Researcher: The target is Calpain-7 from Paramuricea clavata, possibly just one domain of it.

Target sequence: MVDIQSLCDDGRKFATEAVKYDEAGDIEQAIFFYSEASDALLKAWSVDNSLNIRSKVENYIARAEELYQHKGNDSVKKPLKSSQQVGDSTSFLFII

Starting nanobody, our first template: EVQLVESGGGLVQAGGSLRLSCVASGITISGRYMAWYRQPPGNERDWVATISNRSTYYADSVKGRFTVSRDNAKNTLYLQMNSLEPEDTATYYCWDYRSGIWGQGTLVTVSS

Here is the predicted structure of the unmutated complex.
């Protein structure tokens, strides 16, 4: 049986790691953790589509794709947002 | 410029099948997260399916009936819809997560 809360918790944890590596300029780790966060949330959303996580899913995927485009390029140093607290879906922009 | 053009919609009888196509230009879709959404008449856009570089994900209401896939050589995303129900009636949209671009939509009407 799928545990939606556990998937959401994983998504939050992976997103926290992703932002940390993104801010540190570790593009490969940032991509990995944004992708893991997205996949966990997509699984949760597959079970309960009423979850208010659409913006998080879209933003984490968008950032992972942006970083992938620049993979191996040391000039990619613009994390979406540094040191902001993760809030609701509308506050995602301050972390990214 | 990114453009997504959906096609393949139409009127179909309940229990029938349709395959929707989304032809992309300005991007290469291989390995890229993309999605299908749908907007039933008078309602909000609902998530249907996402395809990533590694996996596919489906809303519970379409699991086992719909399959998202892509043909990298044709730069085209597909949605195979089987066992259609009247509740599947909606305008179907292709979505590119990176660019945030929607297609213009293709209407699917499922009659009972």
């Amino acid at each position: 049986m799928v545990d939606i809360q556990s998937l959401c918790d994983d998504g939050r944890k992976f997103a926290t790691e992703a932002v940390k590596y993104d801010e540190a300029g570790d593009i490969e780790q940032a991509i990995f953790f944004y992708s893991e966060a997205s996949d966990a949330l997509l699984k949760a959303w597959s079970v309960d589509n009423s979850l208010n996580i659409r913006s998080k899913v879209e933003n984490y995927i968008a950032r992972a794709e942006e970083l992938y485009q620049h993979k191996g390029n040391d000039s990619v140093k613009k994390p979406l947002k540094s040191s902001q607290q993760v809030g609701d879906s509308t506050s995602f922009l301050f972390i990214i | 410029e990114v453009q997504l053009v959906e096609s393949g919609g139409g009127l179909v009888q309940a229990g029938g099948s349709l395959r929707l196509s989304c032809v992309a230009s300005g991007i290469t879709i291989s390995g890229r997260y993309m999605a299908w959404y749908r907007q039933p008449p008078g309602n909000e856009r609902d998530w249907v399916a996402t395809i990533s570089n590694r996996s596919t994900y489906y809303a519970d209401s379409v699991k086992g009936r719909f399959t998202v896939s892509r043909d990298n050589a044709k730069n085209t995303l597909y949605l195979q819809m089987n066992s259609l129900e009247p509740e599947d009636t909606a305008t179907y949209y292709c979505w590119d997560y990176r660019s945030g671009i929607w297609g213009q939509g293709t209407l699917v009407t499922v009659s009972s």

Residues are numbered sequentially along each chain shown. Every structure here is modelled, and every change in binding is judged from a structure prediction model's view of the interface, with nothing tested in the lab. The first mutant carries one substitution in CDR1, Thr28 to Asp. How does it fare?

Modeller: Predicted binding is weaker, so the template stays as it is. Thr28 has no steady contact with the target, and the model finds no reliable position for Asp28. The contacts therefore don't explain the loss. One possible factor is charge: the target's surface here is rich in acids, including Asp39, Glu58 and Glu65, and a new negative charge nearby may be unwelcome.

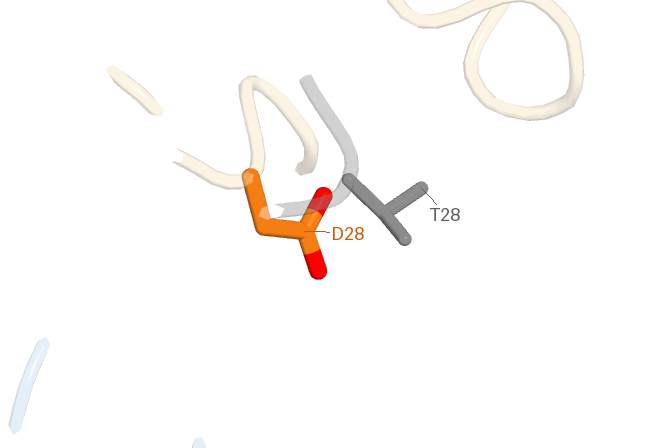
Thr28 to Asp, with the old side chain in gray and the new one in orange; no target residue, which would be blue, is close enough to be drawn. Here and below, any dashes link polar atoms that lie close in one sampled model; the text goes by what most predictions agree on, which may be fewer bonds.

Researcher: Next is CDR3, with Tyr97 to His. What happens?

Modeller: The substitution is predicted to diminish binding by a large margin, and the template is kept. In the template, Tyr97 lies against the target's Glu58 and Ile61. His97 has no dependable placement in the mutant, so no replacement contacts can be read. Histidine's ring is smaller and more polar than tyrosine's, which probably makes it a poorer partner for the greasy side chain of Ile61.

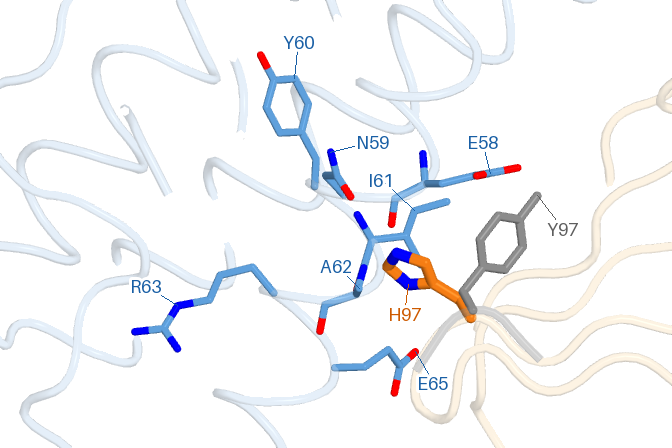
Tyr97 to His, laid onto the template's pose, with target residues including Glu58, Ile61 and Glu65.

Researcher: In CDR2, what does Tyr57 to Ser do?

Modeller: Predicted binding is weaker, and the template doesn't change. Tyr57 hydrogen-bonds to the target's Asp39 and packs against Asp39, Leu42 and Lys43. Ser57 isn't placed with confidence. Serine keeps a hydroxyl but has no ring, so the likely cost is the broad surface that covered Leu42 and its neighbours.

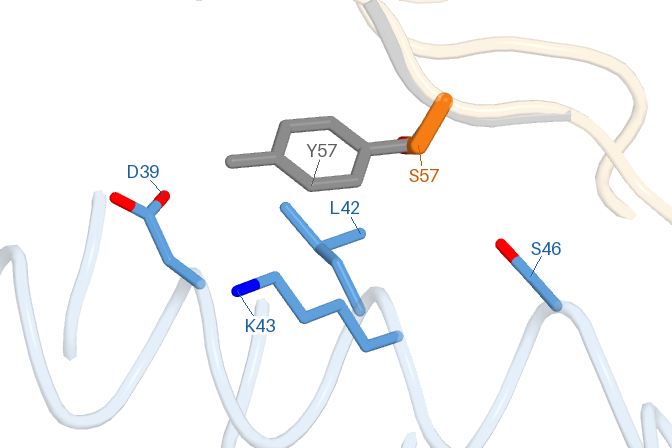
Tyr57 to Ser, laid onto the template's pose, with target residues Asp39, Leu42, Lys43 and Ser46.

Researcher: Back in CDR1, the next mutant has Tyr33 to Leu. Does the template change?

Modeller: It doesn't: predicted binding is much weaker. Tyr33 hydrogen-bonds to the target's Asp39, packs on Ile61, and makes a further hydrogen bond to Glu65 through its own backbone. The model can't settle Leu33 in the site. Leucine is greasy enough for Ile61, but it has no polar group to offer Asp39 and no aromatic face, and that combination may be what hurts.

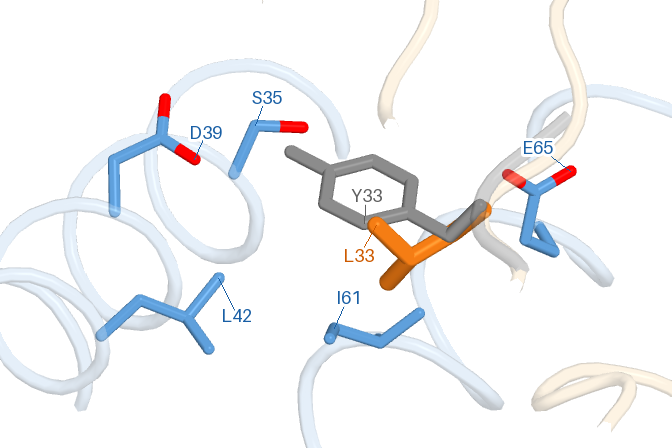
Tyr33 to Leu, laid onto the template's pose, with target residues including Asp39, Leu42, Ile61 and Glu65.

Researcher: This mutant has two substitutions: Ala59 to Asn, at the end of CDR2, and Tyr97 to Phe in CDR3. How does the pair do?

Modeller: Together they are predicted to diminish binding severely, and neither is carried forward. Ala59 only grazes the target's Ser46, while Tyr97 packs on Glu58 and Ile61. Neither new side chain has a trustworthy position. Phenylalanine keeps the ring and loses only the hydroxyl, so Tyr97's hydroxyl may matter, but Asn59 could equally be the problem. This mutant can't separate them.

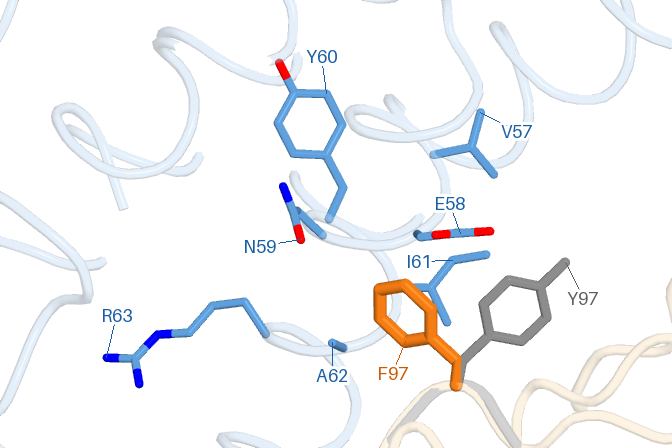
Tyr97 to Phe, laid onto the template's pose, with target residues including Glu58, Ile61 and Ala62.

Researcher: What about Tyr57 to Phe, on its own?

Modeller: Predicted binding is much weaker, and the template stands. The substitution removes a single hydroxyl, and with it the means for this side chain to hydrogen-bond to the target's Asp39. Phe57 has no confident placement, so it can't be said whether the packing on Leu42 and Lys43 survives. Set beside the serine mutant, which keeps a hydroxyl but has no ring, this suggests that the position needs both features at once.

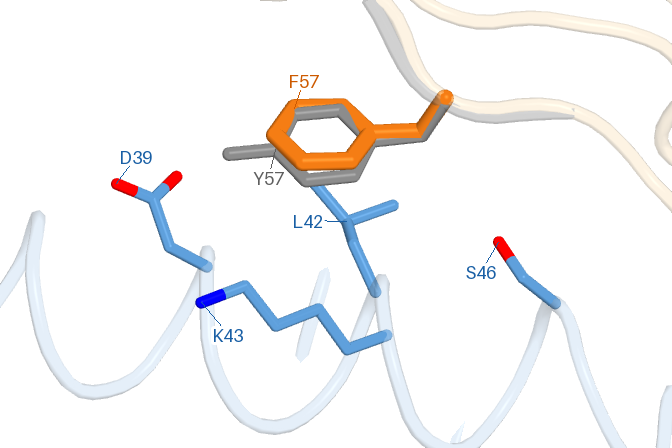
Tyr57 to Phe, laid onto the template's pose, with target residues Asp39, Leu42, Lys43 and Ser46.

Researcher: Thr50, also in CDR2, becomes Tyr in the next one. Does the larger side chain change much?

Modeller: It is predicted to weaken binding, so Thr50 remains. Thr50 packs on the target's Leu42, and the model gives Tyr50 no clear position there. Size is the simplest explanation: the ring may be too bulky for a spot that a small side chain already fills.

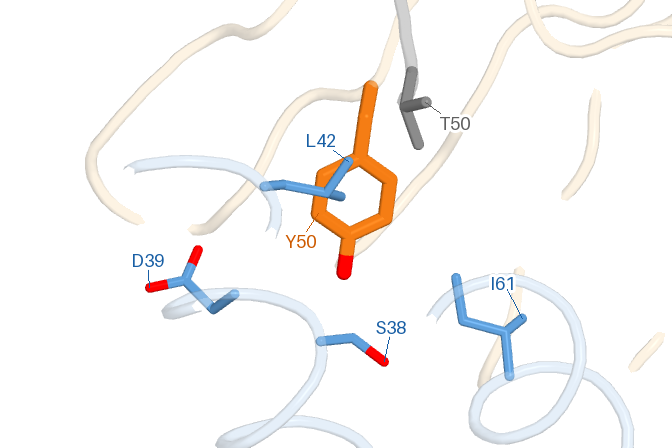
Thr50 to Tyr, with target residues Ser38, Asp39, Leu42 and Ile61.

Researcher: And Tyr97 to Ile?

Modeller: That costs a great deal of predicted binding, and the template is unchanged. Tyr97's packing on the target's Glu58 and Ile61 can't be traced in the mutant, where Ile97 is not reliably placed. Isoleucine is greasy but not aromatic, and smaller than tyrosine. Greasiness alone, it seems, doesn't satisfy this position.

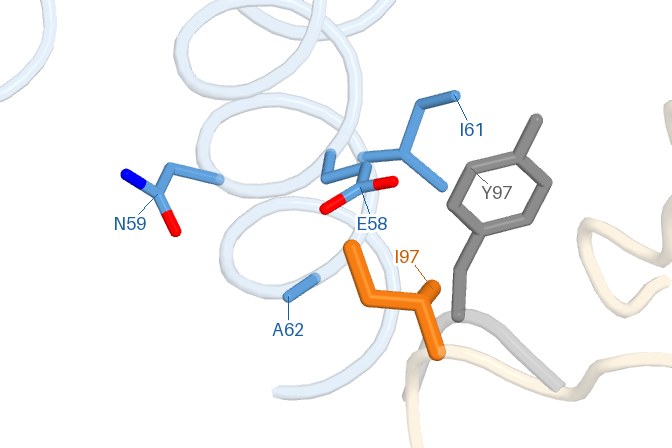
Tyr97 to Ile, laid onto the template's pose, with target residues Glu58, Asn59, Ile61 and Ala62.

Researcher: Tyr33 to Lys puts a positive charge in CDR1. What is the result?

Modeller: Predicted binding is again much weaker, and Tyr33 stays. Acidic residues of the target, Asp39 and Glu65, lie close by, so a positive charge might look attractive. Yet Lys33 gets no confident position. Lysine lacks an aromatic face to set against Ile61, and its charge apparently doesn't make up for that.

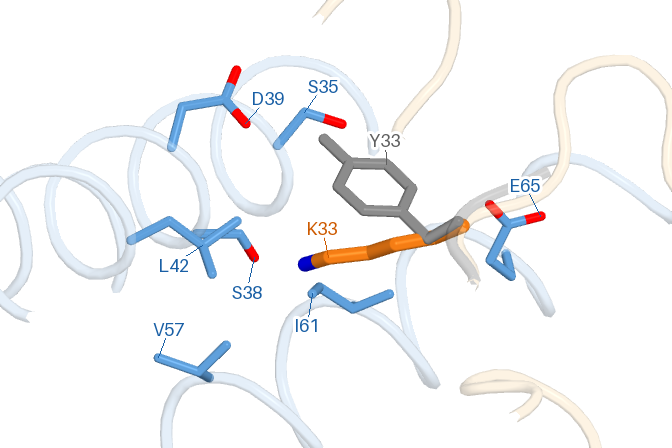
Tyr33 to Lys, laid onto the template's pose, with target residues including Asp39, Ile61 and Glu65.

Researcher: Here is another pair: Tyr33 to Trp in CDR1 and Asn53 to Arg in CDR2. Where does that land?

Modeller: Predicted binding is stronger, and this mutant becomes the template with both substitutions. Trp33 no longer shows the hydrogen bond to the target's Asp39, but it packs across Ser35, Ser38, Leu42, Ile61 and Glu65, and its backbone still hydrogen-bonds to Glu65. Asn53 had no steady contact, whereas Arg53 packs on the target's Tyr68. Tryptophan's large aromatic surface probably helps, but the two were changed together, so the gain can't be divided between them.

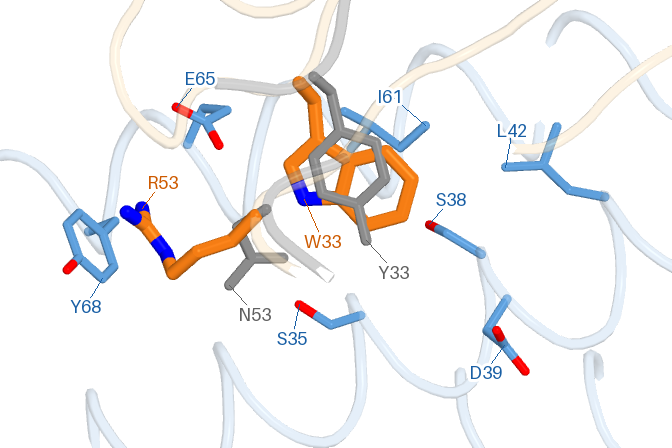
Tyr33 to Trp and Asn53 to Arg, with target residues including Leu42, Ile61, Glu65 and Tyr68.

Researcher: On that new template, what does Ala59 to Pro do?

Modeller: It is predicted to boost binding by a large margin, and Pro59 joins the template. The contacts don't account for this: Ala59 only grazes the target's Ser46, and so does Pro59. Proline does restrict the backbone, so a steadier CDR2 is a possible reason, though the contacts can't confirm it.

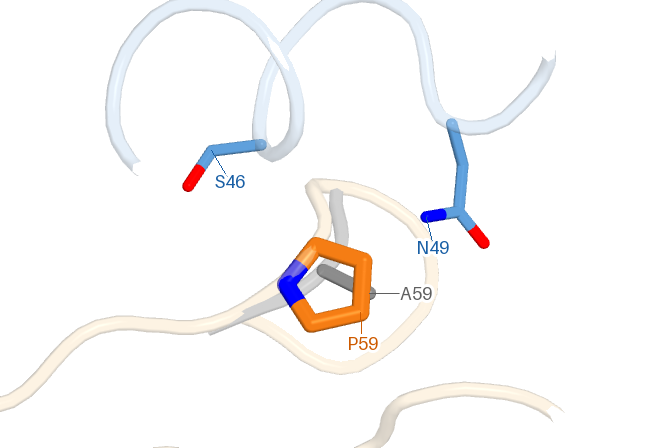
Ala59 to Pro, with target residues Ser46 and Asn49.

Researcher: The next mutant combines Ser55 to Gly with Pro59 to Ala, both in CDR2. How does it compare?

Modeller: Predicted binding is much weaker, so Ser55 and Pro59 both stay. Residue 55 has no steady contact with the target before or after, and residue 59 keeps its light touch on Ser46. The binder's Arg54 even gains packing on the target's Ser35, which evidently doesn't compensate. The loss fits with proline being valuable at 59, but Gly55 may contribute too, and the contacts don't settle it.

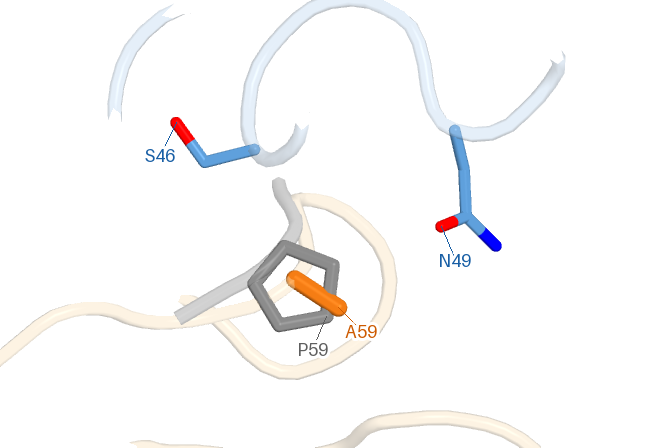
Pro59 to Ala, with target residues Ser46 and Asn49.

Researcher: In CDR3, Gly100 to Lys. Better, worse or level?

Modeller: Predicted binding is stronger, and Lys100 enters the template. Gly100 had no steady contact, and Lys100 itself makes only a slight one, with the target's Ala62. The clearer change is at the neighbouring Arg98, whose side chain now forms a salt bridge with Glu65 and a hydrogen bond to that residue's backbone. Added positive charge plausibly suits this acidic stretch of the target, although how Lys100 would bring about the change at Arg98 isn't shown.

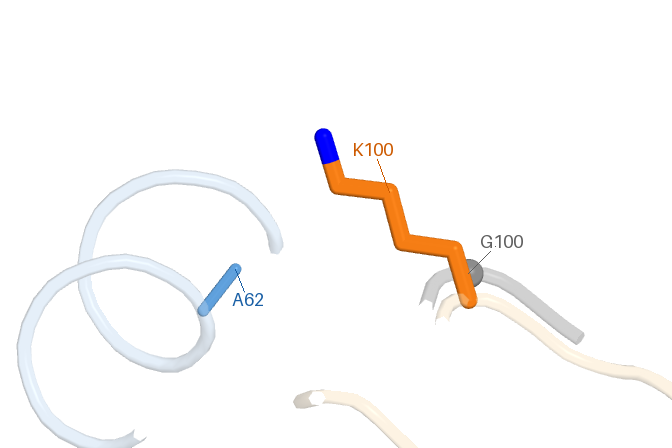
Gly100 to Lys, with the target residue Ala62.

Researcher: Trp95 to Phe, also in CDR3?

Modeller: Predicted binding is essentially unchanged, so the template keeps Trp95. The tryptophan lightly touches the target's Glu58, and Phe95 packs on that same residue a little more fully. One aromatic side chain has replaced another at the edge of the contact, which may be why so little shifts.

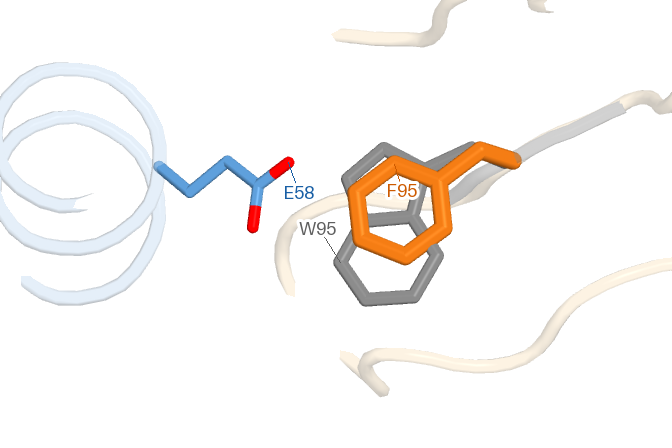
Trp95 to Phe, with the target residue Glu58.

Researcher: What becomes of Tyr57 to Met, in CDR2?

Modeller: It is predicted to diminish binding heavily, and Tyr57 is retained. In the current template, Tyr57 hydrogen-bonds to the target's Asp39 and packs on Asp39 and Leu42. Met57 has no reliable placement. Methionine is greasy and fairly long, but it has neither the ring nor the hydroxyl, which agrees with what the serine and phenylalanine mutants suggest.

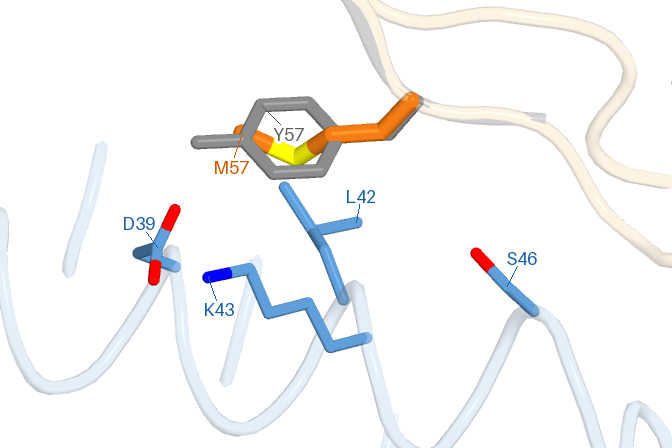
Tyr57 to Met, laid onto the template's pose, with target residues Asp39, Leu42, Lys43 and Ser46.

Researcher: And a double mutant, Gly31 to Lys in CDR1 with Tyr57 to Asp in CDR2?

Modeller: Predicted binding is much weaker, and neither substitution is kept. Gly31 just touches the target's Glu65, while Tyr57 has its usual contacts with Asp39 and Leu42. Neither Lys31 nor Asp57 is confidently placed. Asp57 would bring a negative charge towards the target's own Asp39, a likely source of repulsion, but the part played by Lys31 can't be separated out.

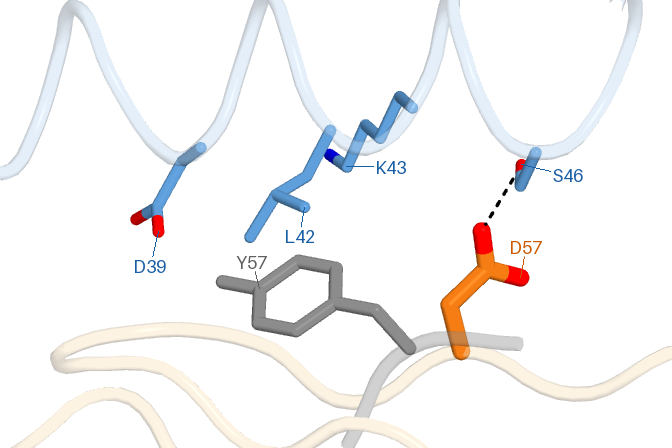
Tyr57 to Asp, with target residues Asp39, Leu42, Lys43 and Ser46.

Researcher: Which design stands as the best overall?

Modeller: The template that includes Lys100. It differs from the starting nanobody by Tyr33 to Trp, Asn53 to Arg, Ala59 to Pro and Gly100 to Lys, and its predicted binding is far stronger than the start's.

Final design: EVQLVESGGGLVQAGGSLRLSCVASGITISGRWMAWYRQPPGNERDWVATISRRSTYYPDSVKGRFTVSRDNAKNTLYLQMNSLEPEDTATYYCWDYRSKIWGQGTLVTVSS

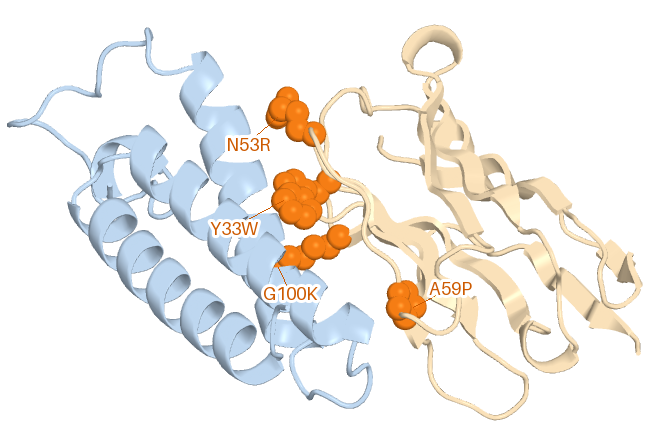
The whole final complex, with the target in pale blue, the binder in pale orange, and the side chains that differ from the start as orange spheres.

Researcher: So what does this target want from a binder?

Modeller: The predictions favor large aromatic side chains at three positions. At 57 they favor tyrosine specifically, with its ring over the target's Leu42 and its hydrogen bond to Asp39; serine, phenylalanine and methionine each lose predicted binding, as does aspartate when paired with Lys31. At 97 they favor tyrosine against Glu58 and Ile61; histidine and isoleucine do badly, and phenylalanine does too, though only alongside Asn59. At 33 they favor an aromatic residue over leucine or lysine, and tryptophan is the best seen, with the caveat that it arrived together with Arg53.

Researcher: And away from those three?

Modeller: Position 50 favors threonine over tyrosine beside Leu42. Position 59 favors proline over alanine, for reasons the contacts leave open. Positive charge looks useful near the target's acidic Glu65, where Arg98 sits and Lys100 helps, but Lys33 shows that it doesn't replace an aromatic contact. Tyr37, Trp47, Tyr58 and Asp60 also hold modelled contacts throughout, from the start to the final design, but none was varied, so their importance is untested even in prediction. The things to avoid are trimming the aromatic residues at 33, 57 and 97, crowding position 50, and, more tentatively, adding negative charge on this acidic side of the target.